Researcher: This site on DNA-3-methyladenine glycosylase mixes greasy side chains with charged ones and exposed backbone, so a binder has to cover the first without stranding the polar groups. We start from a 76-residue minibinder.

The target sequence is MECRLGKDFFTVTCQTLARKLLGQVLVRILDDGTRLSGVIVETECYLGGEDKASHSYNGKRTERNTAMFMDPGTAYVYFVYGMYHCFNISSEGDGSAVLIRSLQPLEGLDQMQQFRNERLKNQRALKCDKLCNGPSKLCMSMAITKDVIDQRDLTVCEFLWVEKGWETPDSCIAVASRIGINSAGAEWAEKPLRFYVKGCKYVSRRLKVIH

The starting binder is DDDDDDDDDDNDRKWSKLLAELFRIARKNGVKYFIALPETTKGGVLTIVIVSDNDPDVIEKISKLLKKMKEIAEKS

Modelled complex:
């Protein structure tokens, strides 16, 4: 576990954490000891305070979003639409967290495929780049659920953590608006709070290159 | 929207295995960090890893893996 990222890594602002997570490896250990992992390639910041897109907007603190107010490096998992999970990691600053949007699958791809087949009730094999290219998809593939993961401390948890992968220089990070938050109004929907590895095909949505 | 045109899934799986092996070698040998420098190419992202450790045997193993990964990416 010497490559596990510790408290100091997570004790930074949301924007800094969202950038630093790009290239690091999310690791999940199943009850039978199976290891699943993926490289984090797309993140979003959700800020406390004035961020109208955040669950913690205006300092709102509920039982659902408790993890956003816990120590940096706390898993925040929520369940939406009765069927999807989203996984976030708390940062420095009350109510601030980073949403993990996409992974590049690394280990355990057959098991990820099985989880996706079970959830989607089909038997067709998904392409590698479709296993984790979205926040709900990666949670299905990595078996991340609210009941098991929410509020866990990723610096000591035995079945989910982040470990050292590669460093992504700022010149290799694409910055864009967040996805799926139009209801927050144009001011917040258009802020450049989504980060991803440039040119990576495992990202859920890339900016188009205009020629 | 055009993501159904990925026909080289076998190469992606090979790439993932090599990357996992590279990370495992780096972890075993105390390499503190890698830096990814995506290379602009048609159809793909090539990751270039910079090792902070000076051990020549580790550098050689990593260089061989990077060469294989580059060859797979060039097929894409």
């Amino acid at each position: 576990m010497e490559c596990r990222l510790g408290k100091d890594f997570f004790t930074v602002t949301c924007q800094t954490l969202a950038r630093k997570l790009l290239g690091q490896v999310l690791v999940r250990i199943l009850d039978d000891g199976t290891r699943l992992s993926g490289v984090i390639v797309e993140t979003e910041c959700y800020l406390g305070g004035e961020d109208k897109a955040s669950h913690s907007y205006n300092g709102k603190r509920t039982e659902r979003n408790t993890a956003m107010f816990m120590d940096p490096g706390t898993a925040y998992v929520y369940f939406v639409y009765g069927m999807y999970h989203c996984f976030n990691i708390s940062s420095e600053g009350d109510g601030s967290a980073v949403l993990i949007r996409s992974l590049q699958p690394l280990e355990g791809l057959d098991q990820m495929q099985q989880f996706r087949n079970e959830r989607l009730k089909n038997q067709r094999a998904l392409k590698c780049d479709k296993l984790c290219n979205g926040p709900s998809k990666l949670c299905m593939s990595m078996a991340i659920t609210k009941d098991v993961i929410d509020q866990r401390d990723l610096t000591v948890c035995e079945f989910l953590w982040v470990e050292k992968g590669w460093e992504t220089p700022d010149s290799c990070i694409a910055v864009a608006s967040r996805i799926g938050i139009n209801s927050a109004g144009a001011e917040w929907a258009e802020k450049p709070l989504r980060f991803y590895v440039k040119g990576c095909k495992y990202v859920s949505r890339r900016l188009k290159v205009i020629h | 929207d055009d993501d159904d045109d990925d026909d080289d899934d076998d190469n992606d799986r090979k790439w993932s295995k090599l990357l996992a092996e590279l990370f495992r070698i780096a972890r075993k040998n105390g390499v503190k960090y890698f830096i990814a420098l995506p290379e602009t190419t048609k159809g793909g992202v090539l990751t270039i890893v910079i090792v902070s450790d000076n051990d020549p045997d580790v550098i050689e193993k990593i260089s061989k893996l990077l060469k294989k990964m580059k060859e797979i990416a060039e097929k894409s």

How do they meet?

Modeller: The binder's first helix runs past target K127, L106 and V25, while its first strand pairs with the backbone of target E167, beside W166. All structures and effects here are computed, with none measured by experiment. Every edit is to the binder, and each mutant is compared with the parent, the best design so far.

Researcher: What do D3→E in the first helix and L37→M in a loop do?

Modeller: They are predicted to be tolerated, and the parent stays. Position 3 has no steady contact either way. L37 only grazes target C172; methionine loses that touch, and binder P38 also leaves C172, apparently at little cost.

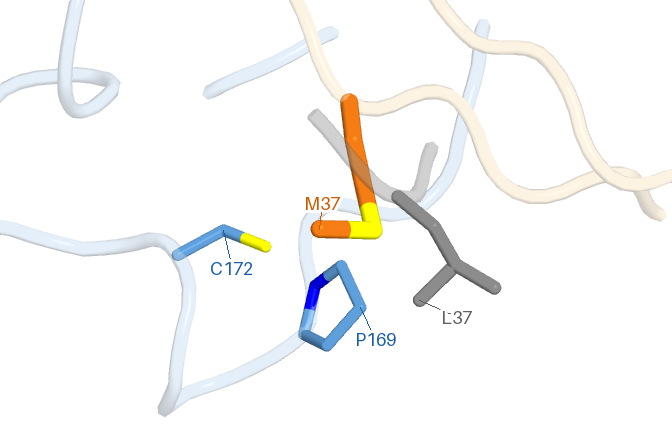
L37→M is shown near target P169 and C172, with the old side chain gray, the new one orange and target residues blue. Dashes in these pictures mark polar contacts in a single prediction; a bond that most other predictions lack is treated as absent in the text.

Researcher: And R13→N in the helix, with I35→M in the strand?

Modeller: Predicted affinity falls sharply, so neither is kept. In the parent, R13 lies against target L109 and I35 against target P169. The mutant has no reliable placement, so its contacts cannot tell us which edit is responsible.

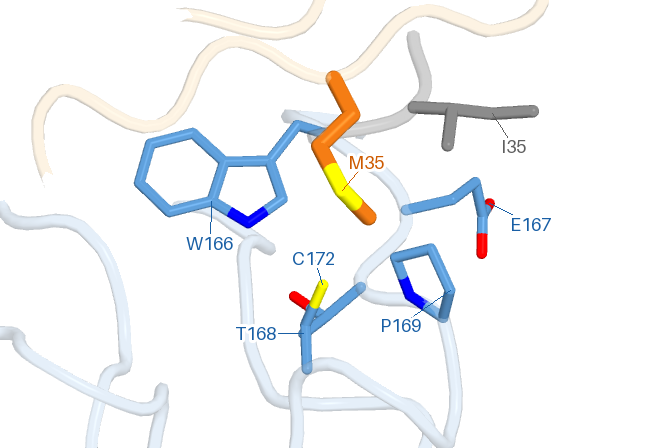
I35→M is overlaid on the parent's pose beside target W166, E167 and P169.

Researcher: What about I35→V with P38→F?

Modeller: That pair is predicted to be very damaging and is dropped. Valine shortens the side chain that meets target P169, and phenylalanine replaces the proline resting on target C172. Losing proline's rigidity could unsettle the loop, but no trustworthy pose emerges to show it.

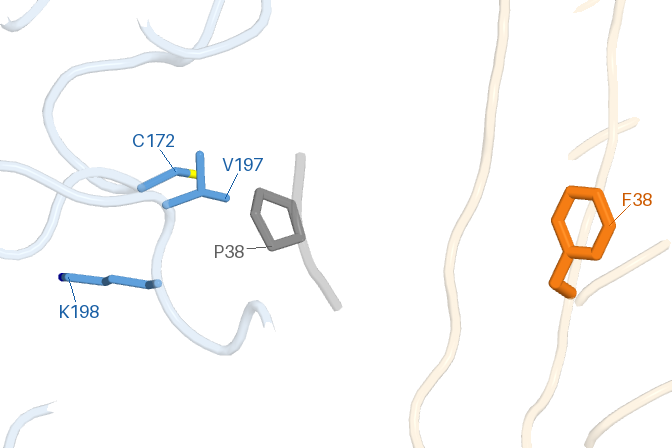
P38→F is overlaid on the parent's pose near target C172, V197 and K198.

Researcher: How does D8→Y in the helix fare with A36→N, just past the strand?

Modeller: Predicted affinity is lower, and the parent stands. Y8 hydrogen-bonds to target K201, which D8 only brushed. But N36 moves to target C172, giving up alanine's contact with W166 and its backbone bond to E167. The binder shifts and its F34 also unpairs from E167, which probably outweighs the gain.

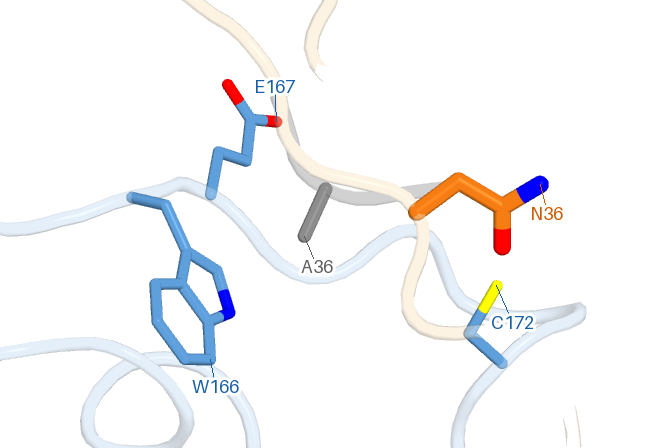
A36→N is shown with target W166, E167 and C172.

Researcher: Take the loop edits V45→Y and T47→V.

Modeller: They are predicted to be harmless, though no improvement on the parent. V45 hardly reaches target G199, and neither tyrosine there nor either residue at 47 holds a steady contact, so these side chains seem to contribute little.

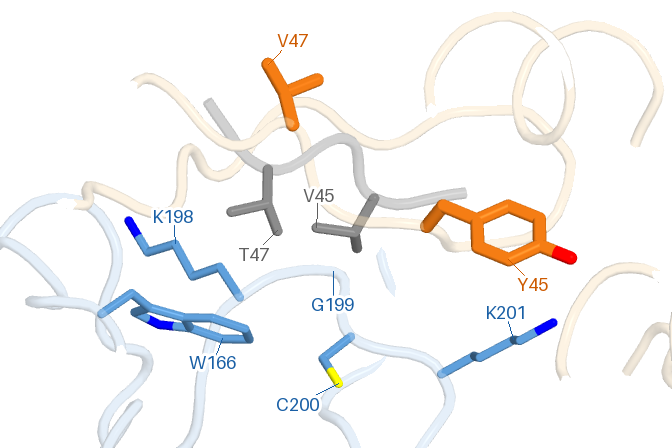
V45→Y and T47→V are shown near target W166, G199 and K201.

Researcher: What happens with A36→F and P38→I?

Modeller: Together they are predicted to weaken binding and are set aside. F36 still meets target W166, but I38 loses proline's contact with C172. Binder residues 34 and 36 both lose their backbone bonds to target E167, suggesting that side-chain contact alone cannot replace strand pairing.

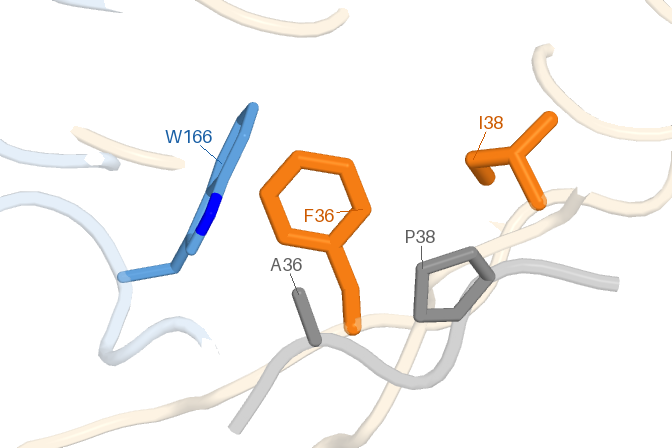
A36→F and P38→I are shown by target W166, with the old binder overlaid on the new pose.

Researcher: And D9→Y in the helix, with K32→D before the strand?

Modeller: Predicted affinity falls, so the parent remains. D9 lies against target K127 and hydrogen-bonds to the backbone of C128; tyrosine touches C128 but bonds to target D110 instead. D32 loses the backbone bond that K32 made to target K164. Either loss could be responsible.

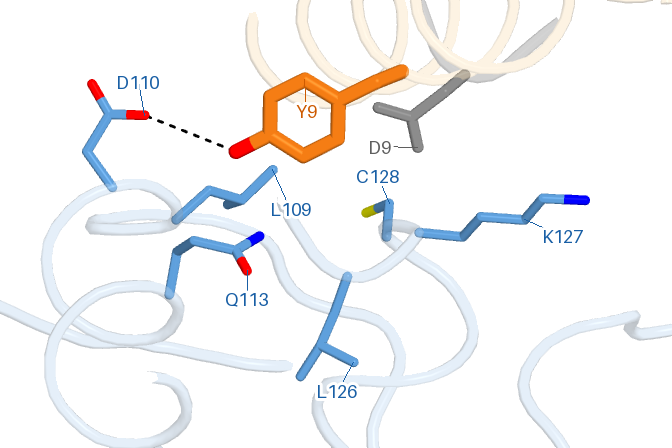
D9→Y is shown with target D110, K127 and C128.

Researcher: What of F34→L in the strand and V45→A?

Modeller: Predicted affinity is essentially unchanged, and we keep the parent. Leucine preserves both the contact with target W166 and the backbone pairing with E167, so an aromatic ring seems unnecessary at 34. Alanine gives up only a glancing touch on target G199.

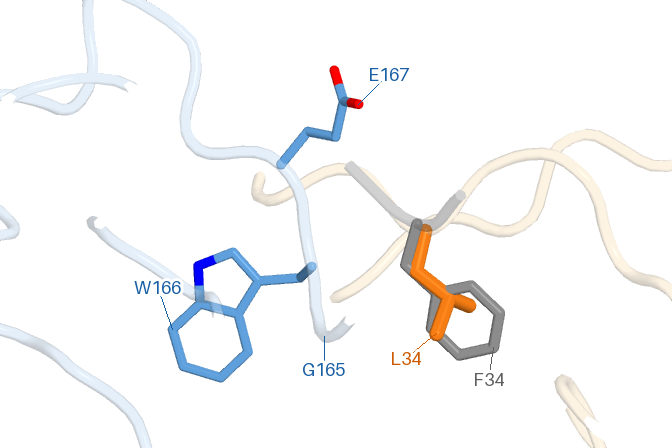
F34→L is shown beside target G165, W166 and E167.

Researcher: Suppose we make I35→F and A36→L.

Modeller: These are predicted to be tolerated, without displacing the parent. Position 35 trades target P169 for E167. L36 reaches target W166, T168 and C172 while retaining the backbone bond to E167. A larger side chain can apparently fit at 36 when that pairing survives.

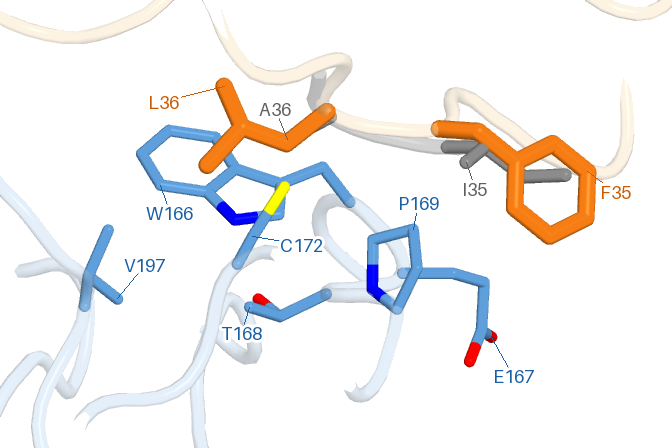
I35→F and A36→L are shown among target W166, E167, T168, P169 and C172.

Researcher: How about D9→V with A36→R?

Modeller: The mutant is predicted to weaken binding greatly and is discarded. Valine still touches target K127 but has no polar group to bond to the C128 backbone. Arginine makes no steady contact where alanine met W166, the pose shifts, and the pairing with E167 is lost. Disturbing both helix and strand may explain the size of the drop.

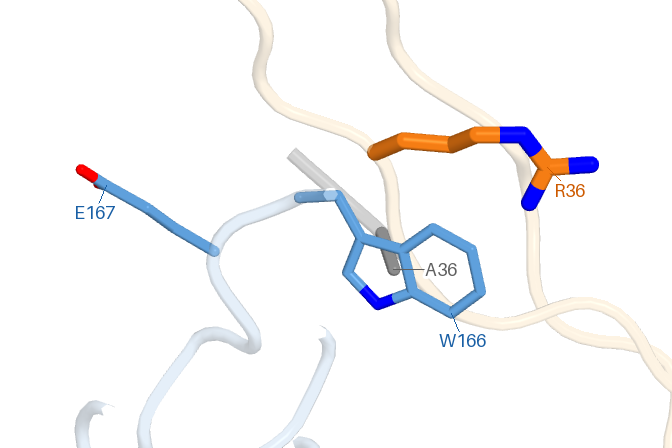
A36→R is shown near target W166 and E167.

Researcher: And A36→L with P38→M?

Modeller: Predicted affinity is far lower, so the parent stays. No dependable pose shows what becomes of the contacts with target W166, E167 and C172. Since L36 was tolerated alongside F35, suspicion falls on replacing the proline, though that edit is not isolated.

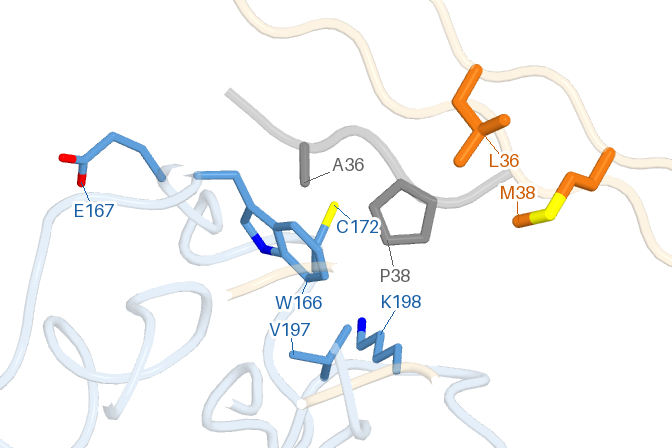
A36→L and P38→M are overlaid on the parent's pose near target W166, C172 and K198.

Researcher: What do S16→N in the helix and Y33→L in the strand do?

Modeller: They are predicted to be advantageous, and this mutant becomes the parent. Asparagine keeps serine's hydrogen bond to the target P105 backbone, and its longer amide, both donor and acceptor, also reaches Q104 and Y202. Y33 only skimmed target K164 and E167, whereas L33 lies against W166 and takes over backbone pairing with E167 from binder F34. Binder R13 also gains a bond to the target L126 backbone. Either edit, or both, could supply the benefit.

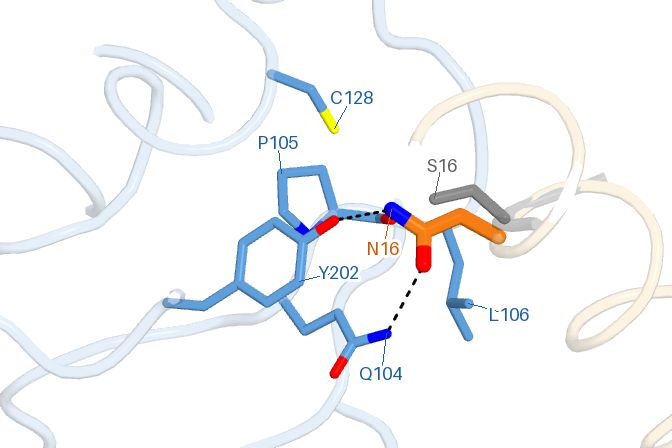
S16→N is shown with target Q104, P105 and Y202.

Researcher: From that parent, what about D5→E and N16→Y, both in the helix?

Modeller: They are predicted to be harmful and are not retained. E5 loses the hold D5 had on target K127. Y16 spreads over target P105, L106, L109 and C128 and still bonds to Y202, but forfeits the bonds to Q104 and P105. Added bulk seems not to repay the lost polar contacts.

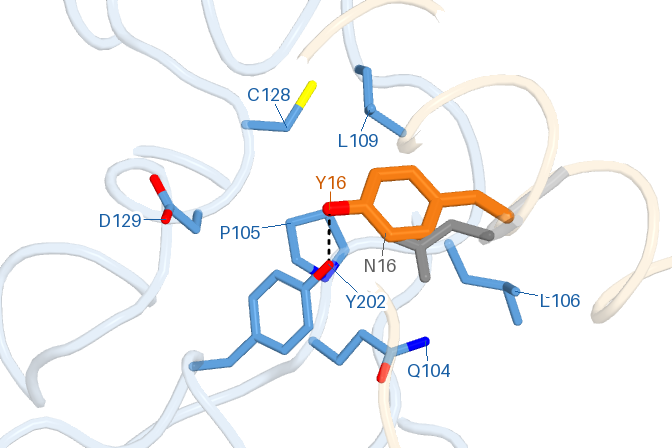
N16→Y is shown among target Q104, P105, L106 and Y202.

Researcher: And F23→W in the helix, with F34→A?

Modeller: Predicted affinity holds about level, leaving the parent in place. F23 sits among target V25, V39, L106, G165 and W166. Tryptophan covers much of that patch and bonds to the K164 backbone, while binder R27 loses its own bond there, perhaps an even trade. A34 touches target E167 as phenylalanine did.

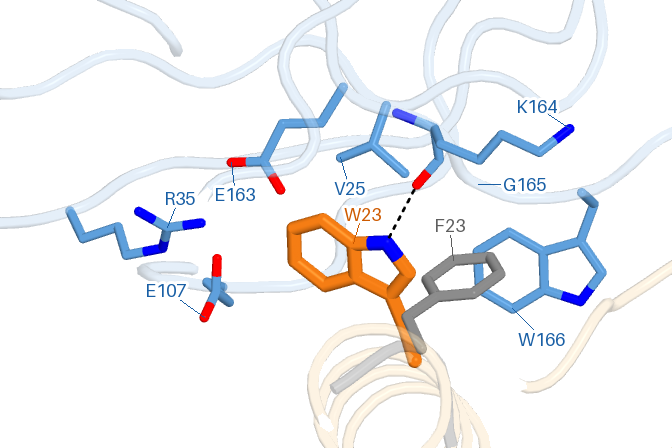
F23→W is shown with target V25, E163, K164 and W166.

Researcher: What comes of F34→T with the loop edit T40→K?

Modeller: The pair is predicted to strengthen binding, making this the new parent. F34 merely leaned on target E167, while threonine, which carries a hydroxyl and suits strands, hydrogen-bonds to its backbone. Binder I35 loses its pairing with E167, but P38 gains target K198 and I48 gains W166. Position 40 has no steady contact before or after, so T34 is the likelier contributor, though an indirect effect of K40 remains possible.

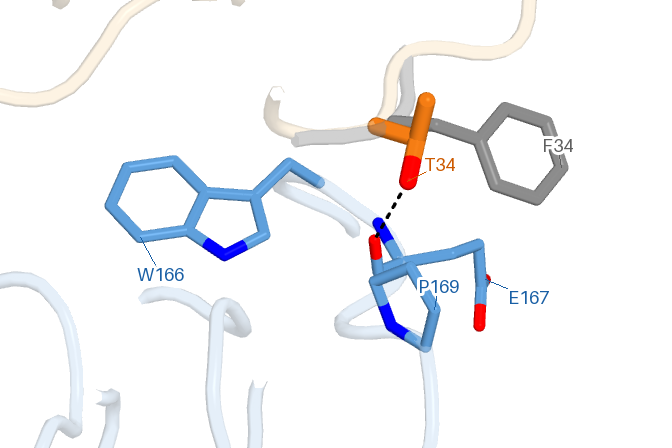
F34→T is shown beside target W166, E167 and P169.

Researcher: How do the helix edits D5→G and F23→L compare with that parent?

Modeller: They are predicted to be harmless but bring no gain, so it stays. Glycine keeps only a faint touch on target K127, and leucine retains just G165 from phenylalanine's patch. Binder A20 picks up target L106, but the contacts do not really explain why the losses cost so little.

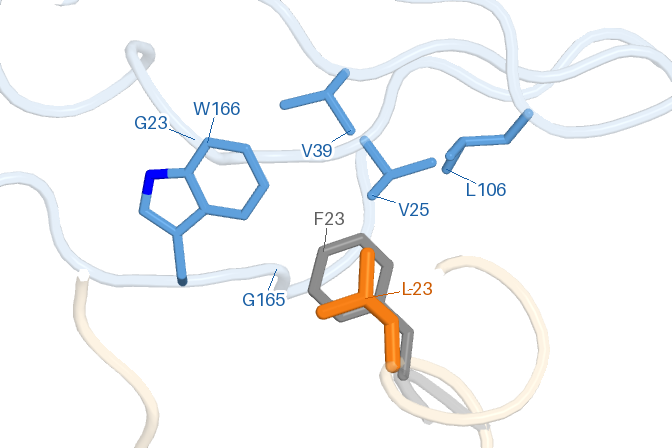
F23→L is shown with target V25, V39, L106, G165 and W166.

Researcher: And A20→F with F23→G, in the same helix?

Modeller: Predicted affinity falls steeply, and both are dropped. F20 adds target L106 to alanine's contact with E107, but G23 scarcely reaches W166, and binder R27 and T34 lose hydrogen bonds to target backbone. Glycine probably leaves the greasy patch uncovered and loosens the helix, though the bulk at 20 may contribute.

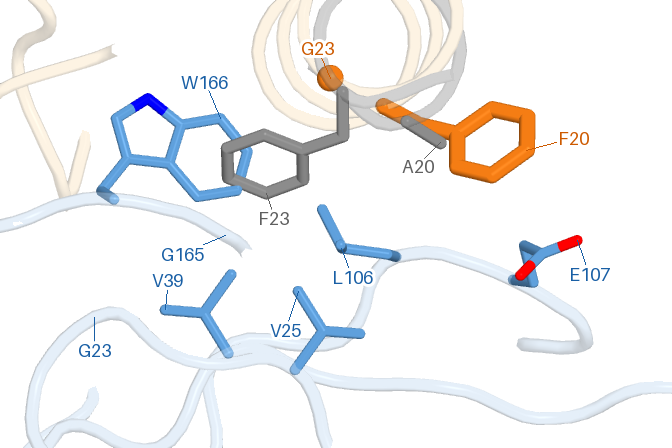
A20→F and F23→G are shown near target V25, L106, E107 and W166.

Researcher: What about D12→H and L19→I, also in the helix?

Modeller: They are predicted to be severely damaging, and the parent stands. Histidine touches target C128 and K201 but loses aspartate's salt bridge to K201. Isoleucine keeps leucine's contact with target L106 and adds W166, while binder R13 and P38 let go of target L126 and K198. The lost charge pair is a plausible cause, although isoleucine also suits helices less well.

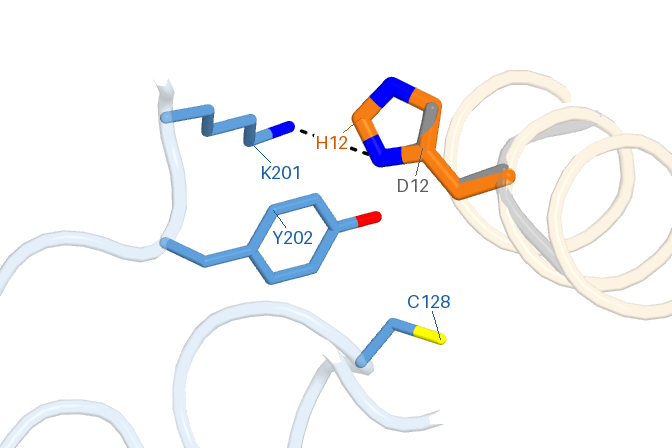
D12→H is shown with target C128, K201 and Y202.

Researcher: Which design comes out best?

Modeller: The one carrying S16→N, Y33→L, F34→T and T40→K. Its predicted affinity is far higher than at the start, and its interface is modelled with confidence.

Its sequence is DDDDDDDDDDNDRKWNKLLAELFRIARKNGVKLTIALPEKTKGGVLTIVIVSDNDPDVIEKISKLLKKMKEIAEKS

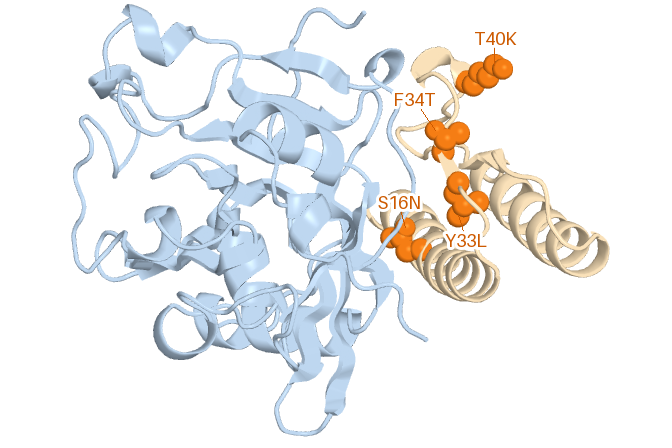
The final complex shows the target in pale blue, the binder in pale orange and the changed side chains as orange spheres.

Researcher: So what does this target want from a binder?

Modeller: Along the helix, the predictions favor well-placed polar groups: aspartate at 9 for the target C128 backbone, aspartate at 12 for K201, and asparagine at 16 for Q104, P105 and Y202. Binder R13 meets target L109 and L126, while R24 and R27 pair with target E107 and E163. Position 23 favors a substantial hydrophobic side chain facing target V25, L106 and W166, with phenylalanine, tryptophan and leucine all accommodated.

In the strand, they favor backbone pairing with target E167, supported by leucine at 33 and threonine at 34, with binder L33, I35, L46 and I48 gathered around target W166. Proline at 38 appears worth keeping.

They disfavor mutants that break this pairing, replace that proline, remove the acid at 9 or 12, or put tyrosine at 16 or glycine at 23. Because the edits came in pairs, each of these single-position preferences remains an inference.